# A nanobody interface with a PemK-like, MazF-like toxin

Target sequence: MLLEQGAIIWAVDPFKDNGEGRPWLVIGNSEAPFHGEQYICLALTSKTYHDEALPLREDDYDDAPLSMQSHIMPWSVATIERKDIERYVTAVGRHPLEKALERLGRYIDIDD

Starting nanobody (VHH) sequence: EVQLVESGGGLVQAGGSLRLSCVASGIDVELRILAWYRQPPGNERDWVATIMHRKLEYADSVKGRFTVSRDNAKNTLYLQMNSLEPEDTATYYCWDFSKDIWGQGTLVTVSS

Structure prediction before any mutation:
Amino acid sequence: MLLEQGAIIWAVDPFKDNGEGRPWLVIGNSEAPFHGEQYICLALTSKTYHDEALPLREDDYDDAPLSMQSHIMPWSVATIERKDIERYVTAVGRHPLEKALERLGRYIDIDD
Amino acid sequence: EVQLVESGGGLVQAGGSLRLSCVASGIDVELRILAWYRQPPGNERDWVATIMHRKLEYADSVKGRFTVSRDNAKNTLYLQMNSLEPEDTATYYCWDFSKDIWGQGTLVTVSS
């Protein structure tokens, strides 16, 4: 059983020392090594300090919207292990996923 | 510690119905990714259905006949099986995706 691309999950934040969870958007596809045991993800935030964050609108969700206004942080990449996934939350459609991947691609392109 | 205990299996005639229960402890079934699998005699374990919060998925072979539900107050996952066929004969297991923990199973036998 595999989580599909576009799923929003609640999982431990590997950048926090206290083991607290946060929401993550699954962006990794089935060709990634260890797919299913590990998932390439972008963090979500309810804060609006970042001009580069992508707001999620009600119609961006394929399932129920998140209760708080949320944004994708396309620079906040992590590999999340299956064992650290606490729960499934919801999912987004193709459009917000495409926008997030395009934005991430801009950040990891080769410098001039 | 996560534990899953299935019950409700038994002998039933083809065309009959049966409800299986999976009582969970150490987790909260409300938001967990949980699934039903079955192992027919002498065969490998087959996926039956998954519940991810409000999202339900079913194997094609059971779609329209089986329904997954839960009772959060009893911390219990259910599998309602209708229009049972001899091919549904198997040991049925519930499974927690993140912890990769199985119950001990409950045997369902469908006679012709």

The target is a PemK-like, MazF-like toxin of a type II toxin-antitoxin system from Haloferacales. The site joins a largely hydrophobic patch (Met1, Leu3, Tyr39) to a short helix (Arg82 to Asp84), which leads through Ile85 into a strand (Glu86 to Val89). The binder's CDR1 lies along the strand, CDR2 faces Met1 and Tyr88, and CDR3 covers the patch and helix. Residues are numbered sequentially along each chain, without an antibody numbering scheme.

All structures and binding effects here are computed, and none is an experimental finding. Each mutant is built on the running best, initially the starting design, and compared with it. Replacements always refer to the binder.

## The rim and center of the site

The first mutant pairs R54I with W95V. The binder's Arg54 grazes target Asp63 and Ala64, while its Trp95 packs against Met1. The model predicts impaired binding and finds no reliable bound arrangement. Removing a large ring beside Met1 or a positive charge near Asp63 could each contribute.

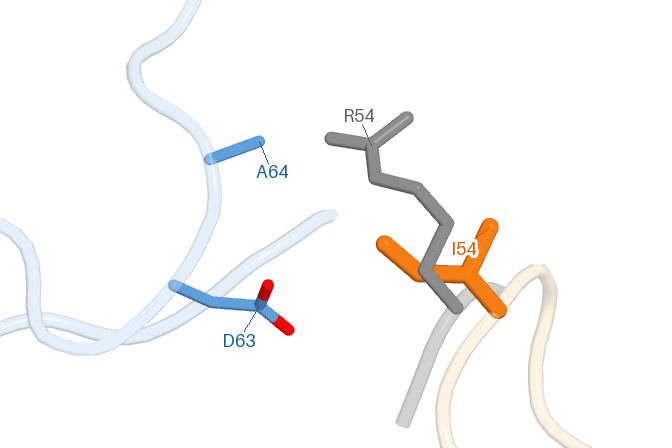
R54I near target Asp63 and Ala64, with the old side chain in gray, the new one in orange and target residues in blue. These views use one predicted model apiece and draw its polar contacts as dashes; a bond that most other predictions lack is treated as absent in the text.

R32Y replaces a CDR1 arginine that hydrogen-bonds to the backbone of target Glu86. This mutant behaves as a compromised binder in the prediction, and its placement is uncertain. A rigid, neutral ring probably cannot stand in for a flexible, positive hydrogen-bond donor beside this acidic residue.

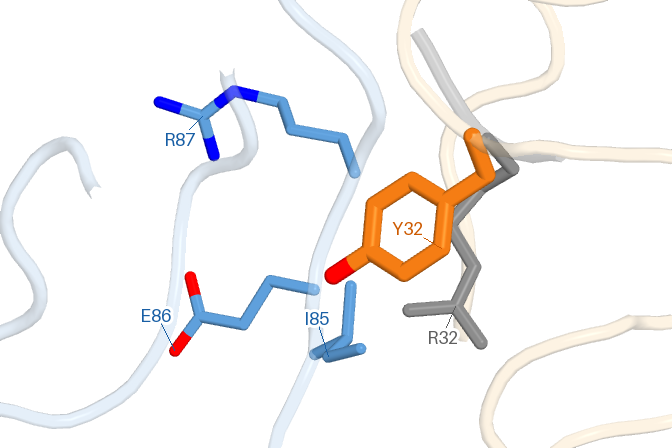
R32Y beside target Ile85, Glu86 and Arg87.

I33V, F97L and D100E come together. Binder Ile33 rests on target Met1 and Tyr88, and Asp100 forms a salt bridge with Arg82. Phe97 contacts Met1, Leu3, Tyr39 and Arg82, also bonding to Arg82 through its backbone. With these replacements, binding is expected to go down, and no dependable complex emerges. Two hydrophobic side chains shrink, which may loosen packing, although the longer acid could also be responsible.

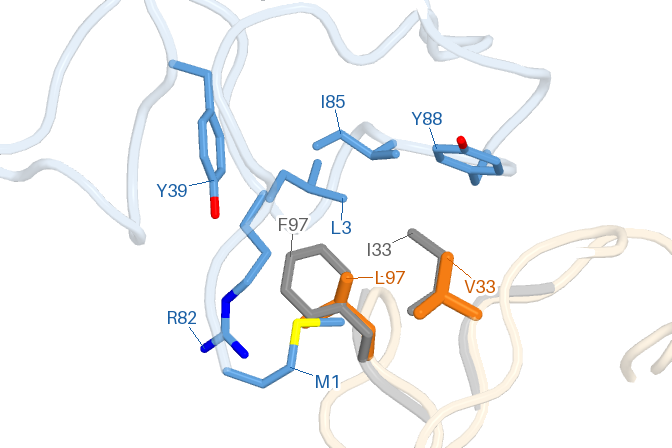
F97L and I33V, laid onto the earlier design's pose, with target Met1, Leu3, Tyr39, Arg82 and Tyr88.

The next mutant combines L31Y, R54K and F97L. Binder Leu31 lies against target Arg87, Arg54 skims Asp63 and Ala64, and Phe97 occupies the hydrophobic patch. The predicted verdict is detrimental, again without a trustworthy pose. The recurrence of F97L suggests that leucine covers the patch poorly, but it is never tested alone.

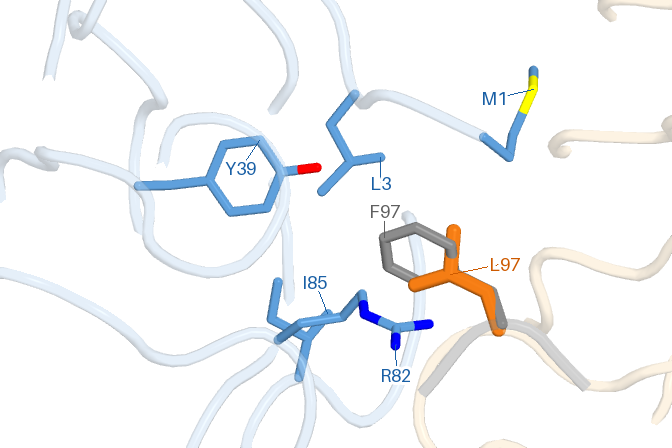
F97L among target Met1, Leu3, Tyr39, Arg82 and Ile85.

L31E, H53Y and R54H alter the rim, where binder Leu31 packs on target Arg87, His53 brushes Tyr88 and Val89, and Arg54 just reaches Asp63 and Ala64. Model output indicates essentially unaltered binding, and the starting design is retained. Glu31 only grazes Glu86 and Arg87, Tyr53 remains marginal, and His54 has no stable contact. Binder Arg32 also loses its bond to Glu86. These positions appear tolerant here, unless opposing effects cancel.

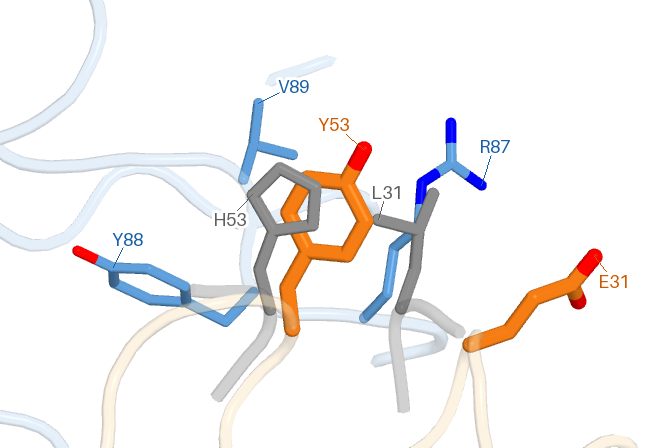
L31E and H53Y near target Arg87, Tyr88 and Val89.

L31M, M52Y and S98L change a residue in each CDR. Binder Leu31 contacts target Arg87, Met52 contacts Met1 and Tyr88, and Ser98 hydrogen-bonds to the Ile85 backbone. The mutant is modelled as a weaker binder with no well-defined position on the target. Leucine lacks serine's hydroxyl, and tyrosine may crowd position 52, but these effects cannot be separated.

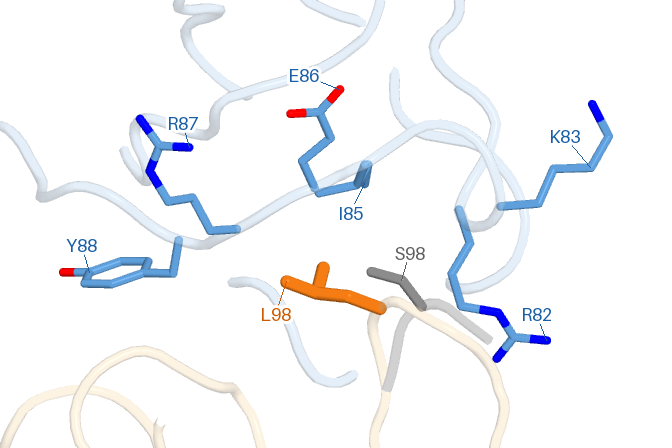
S98L beside the target segment from Arg82 to Tyr88.

## The patch around Met1

L31Q, H53G and F97W are introduced together, replacing the leucine on target Arg87, the histidine skimming Tyr88 and Val89, and the phenylalanine in the patch. Binding is predicted to go up, and this mutant becomes the running best. Gln31 still packs on Arg87, while Gly53 only brushes Tyr88. Trp97 keeps the phenylalanine's contacts, reaches Ile85 and hydrogen-bonds to the Met1 backbone.

Elsewhere, binder Lys99 gains a bond to the target's Lys83 backbone, and binder Glu57 no longer sits close to the like-charged Glu4. The Trp95 contact with Met1 and the Asp100 salt bridge are lost. Tryptophan's larger ring and NH donor offer a plausible explanation, though credit belongs to the combination.

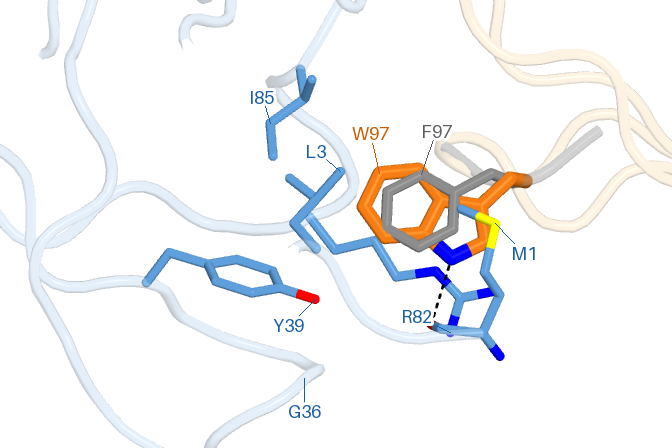
F97W among target Met1, Leu3, Gly36, Tyr39, Arg82 and Ile85.

T50V replaces a CDR2 threonine that, in the running best, makes only glancing contact with target Met1. The computed verdict is strongly beneficial, and the replacement is carried forward. Val50 packs against Met1. Exchanging a hydroxyl for a methyl preserves the shape and probably gives the nonpolar methionine a better surface to rest on.

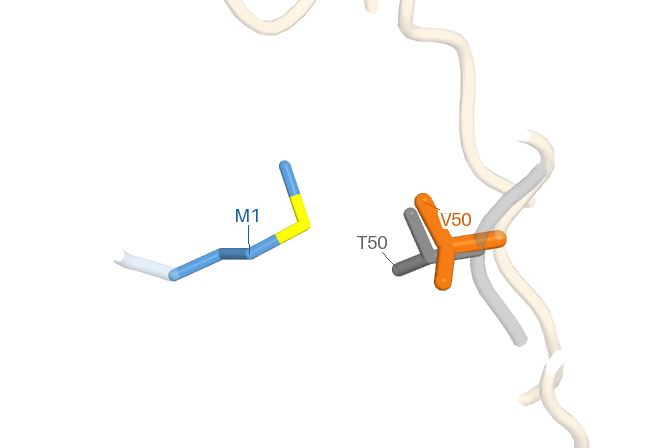
T50V next to target Met1.

## The rim and the Arg82–Ile85 backbone

E30T and R54Q remove two peripheral charges: binder Glu30 grazes target Arg87, and Arg54 grazes Asp63 and Ala64. The model predicts severely impaired binding. Neither new residue holds a steady contact. Binder Gln31 loses a backbone-to-backbone bond with Tyr88, and Ser98 loses bonds to the Arg82 and Lys83 backbones, packing on Arg82 instead. Weaker electrostatic attraction may shift the binder, but the slight original contacts do not explain so large an effect.

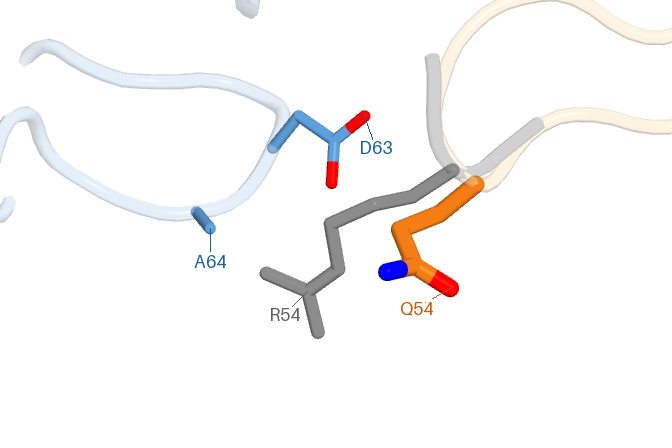
R54Q near target Asp63 and Ala64.

S98A removes the hydroxyl from a serine that, in the running best, bonds to the backbones of target Arg82, Lys83 and Ile85. The mutant behaves as a heavily compromised binder in the model. Ala98 merely brushes those residues. Binder Arg32 gains a bond to the Ile85 backbone, while Lys55 stops packing on Tyr88. This single replacement points to the hydroxyl as an anchor for exposed backbone groups at the end of the helix.

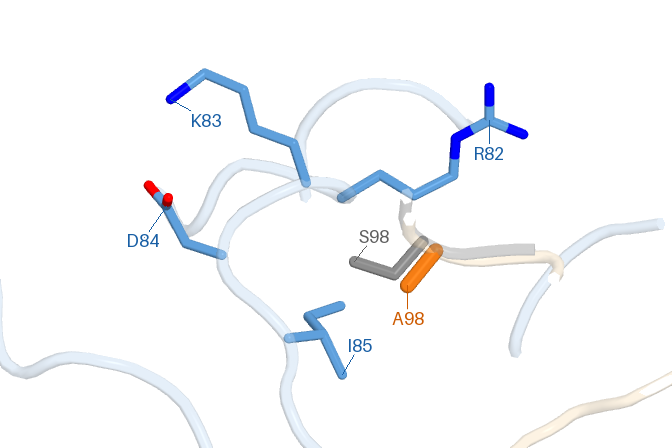
S98A beside target Arg82, Lys83, Asp84 and Ile85.

V50T and W97F restore two starting residues, alongside S98A. Binder Val50 contacts target Met1, Trp97 fills the patch and bonds to Met1, and Ser98 holds the helix end. Binding is expected to fall sharply, with no credible pose. S98A alone incurs a large predicted penalty, so the cost of the reversions cannot be read from this mutant.

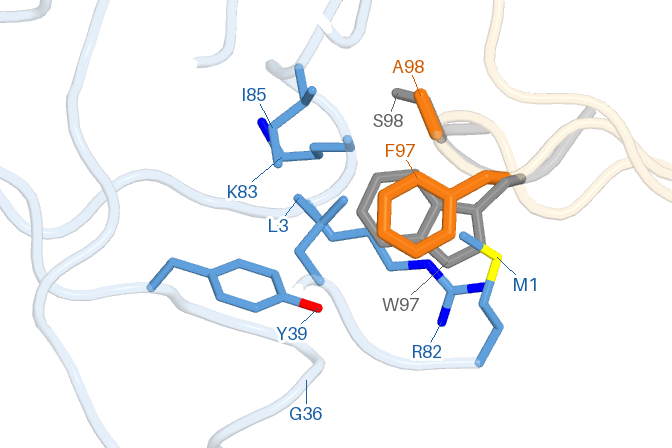
W97F and S98A with target Met1, Leu3, Tyr39, Arg82, Lys83 and Ile85.

V50Q and S98Y replace the valine on target Met1 and the serine bonded to the Arg82, Lys83 and Ile85 backbones. The predicted verdict is strongly detrimental, and the complex is poorly defined. Tyrosine carries its hydroxyl at the far end of a bulky ring, probably too distant to reproduce serine's bonds. The contribution of Gln50 is unresolved.

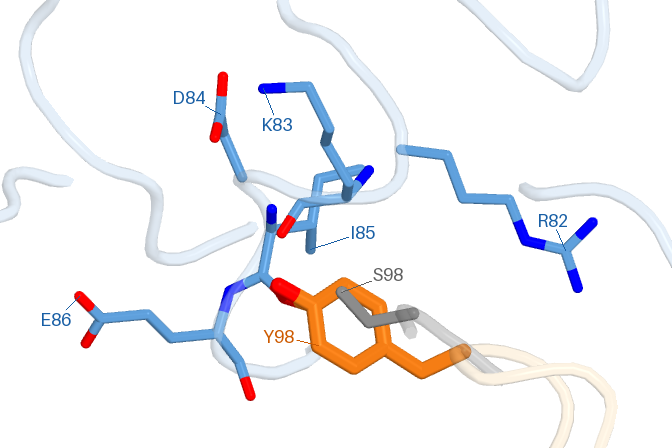
S98Y beside the target segment from Arg82 to Glu86.

## Met1 and the Glu86–Tyr88 strand

V50H and R54Y change the valine against target Met1 and the arginine at the fringe of Asp63 and Ala64. Model output shows improved binding, and both replacements enter the running best. His50 packs on Met1, whereas Tyr54 has no persistent target contact. A flat ring may suit methionine well, which would mean that position 50 needs good packing more than strict hydrophobicity. The contacts do not establish which replacement helps.

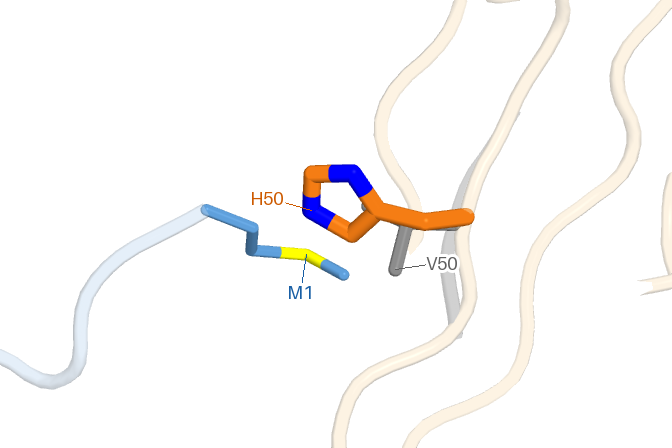
V50H next to target Met1.

R32M and I33L alter neighboring CDR1 residues. Binder Arg32 now packs on target Glu86, and Ile33 lies against Met1 and Tyr88. The mutant is predicted to be a much poorer binder and cannot be placed with confidence. Methionine removes the positive charge beside Glu86, while leucine moves a branch point, and either could disturb the fit.

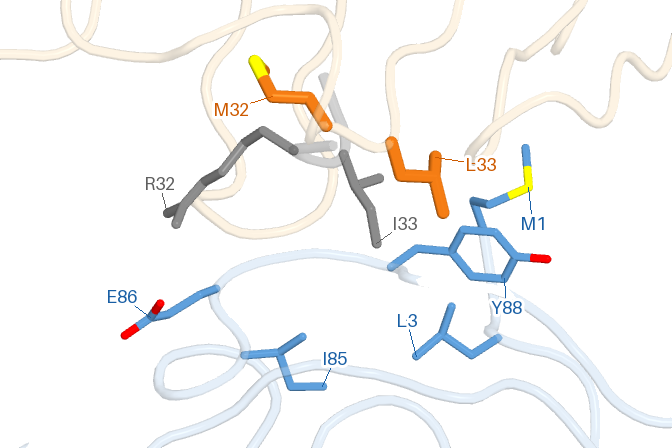
I33L and R32M with target Met1, Leu3, Ile85, Glu86 and Tyr88.

R32Y is tested on the current running best, replacing the arginine that rests on target Glu86. Computed binding drops steeply, and no reliable pose is found. Tyrosine is thus disfavored in both backgrounds, suggesting that arginine's charge or flexibility matters even without its original hydrogen bond.

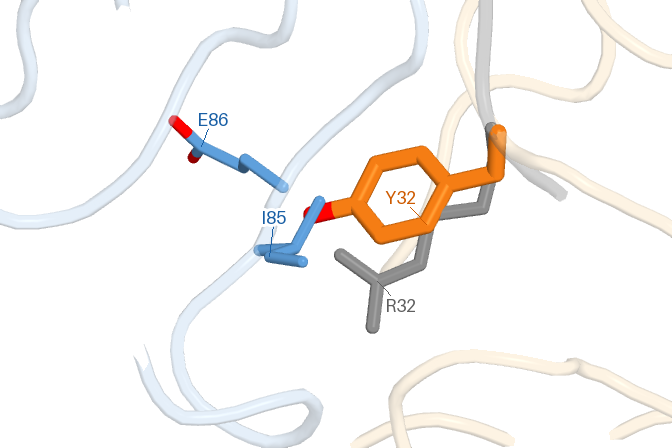
R32Y beside target Ile85 and Glu86.

Q31E turns an amide into an acid of similar shape. Binder Gln31 packs on target Arg87 and shares a backbone hydrogen bond with Tyr88. The modelled verdict is strongly detrimental. Glu31 keeps both contacts and adds a salt bridge to Arg87, but binder Lys55 loses its salt bridge with Glu4. The new, probably exposed ion pair may not repay that loss. Glu31 also appears in the earlier neutral combination, so its cost may depend on context.

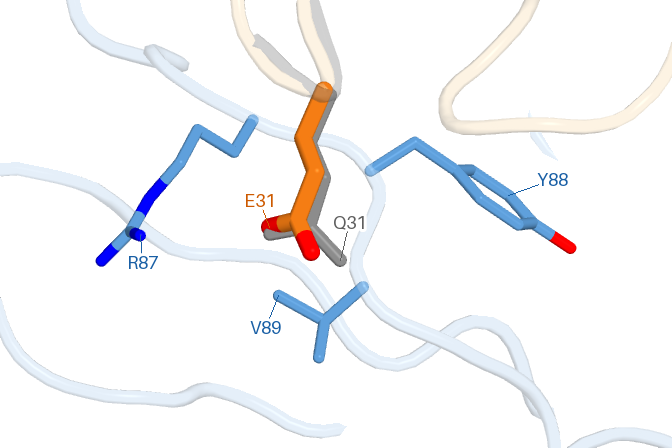
Q31E near target Arg87, Tyr88 and Val89.

I33L and W97F replace the isoleucine on target Met1 and Tyr88 and the tryptophan spanning the patch. The model predicts greatly impaired binding. Leu33 contacts Arg87 and Tyr88 but leaves Met1, and Phe97 loses both the Met1 hydrogen bond and the Ile85 contact. Binder Lys55 releases Glu4 and Tyr88, while Arg32 regains its bond to Glu86 and Met52 packs on Met1. A looser hold on Met1 and the disengaged lysine probably outweigh these gains.

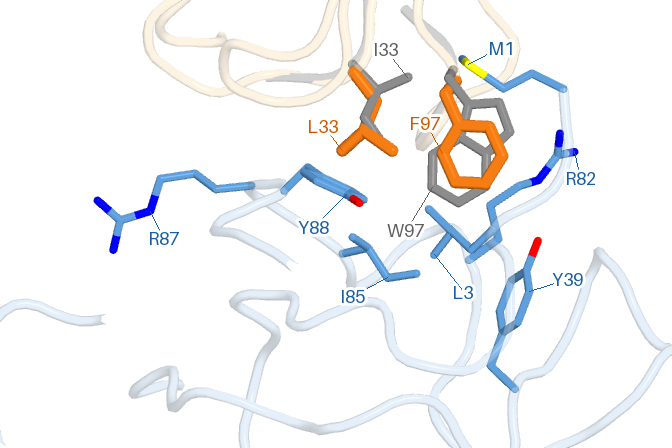
W97F and I33L with target Met1, Leu3, Tyr39, Arg82, Ile85, Arg87 and Tyr88.

## The interface as a whole

The best design overall carries L31Q, T50H, H53G, R54Y and F97W. It is predicted to bind far better than the starting design, with a confidently modelled interface.

Final sequence: EVQLVESGGGLVQAGGSLRLSCVASGIDVEQRILAWYRQPPGNERDWVAHIMGYKLEYADSVKGRFTVSRDNAKNTLYLQMNSLEPEDTATYYCWDWSKDIWGQGTLVTVSS

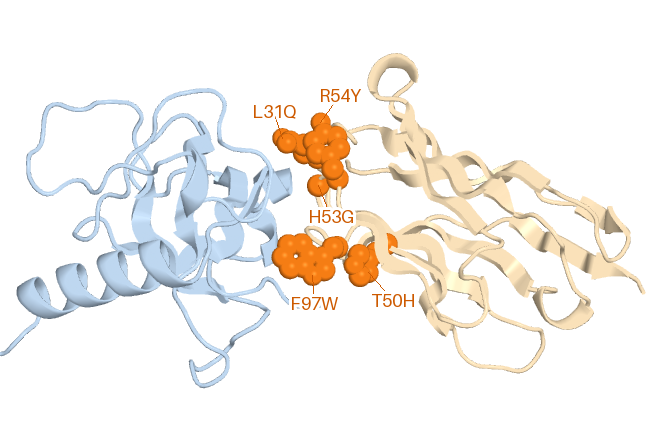
The final complex, with the target in pale blue, the binder in pale orange and side chains that differ from the start as orange spheres.

The predictions favor close packing around target Met1, combined with hydrogen bonds to exposed target backbone. Binder position 97 is best served by tryptophan, which covers the patch and bonds to Met1, although it is only tested alongside other replacements. Position 50 needs a side chain that packs on Met1, such as valine or histidine. Position 98 calls for serine's small hydroxyl at the helix end, supported by Lys99.

Along the strand, the predictions favor neutral glutamine at binder position 31, arginine at 32 and isoleucine at 33. Met52 packs on target Tyr88, and Lys55 links Tyr88 with Glu4. Positions 53 and 54 make little direct contact and appear more permissive.

The predictions argue against removing or displacing the Ser98 hydroxyl, placing tyrosine at 32, and adding an acid at 31 in the final background. Smaller residues at 97, valine or leucine at 33, and the paired E30T and R54Q are also disfavored, though only as parts of combined mutants.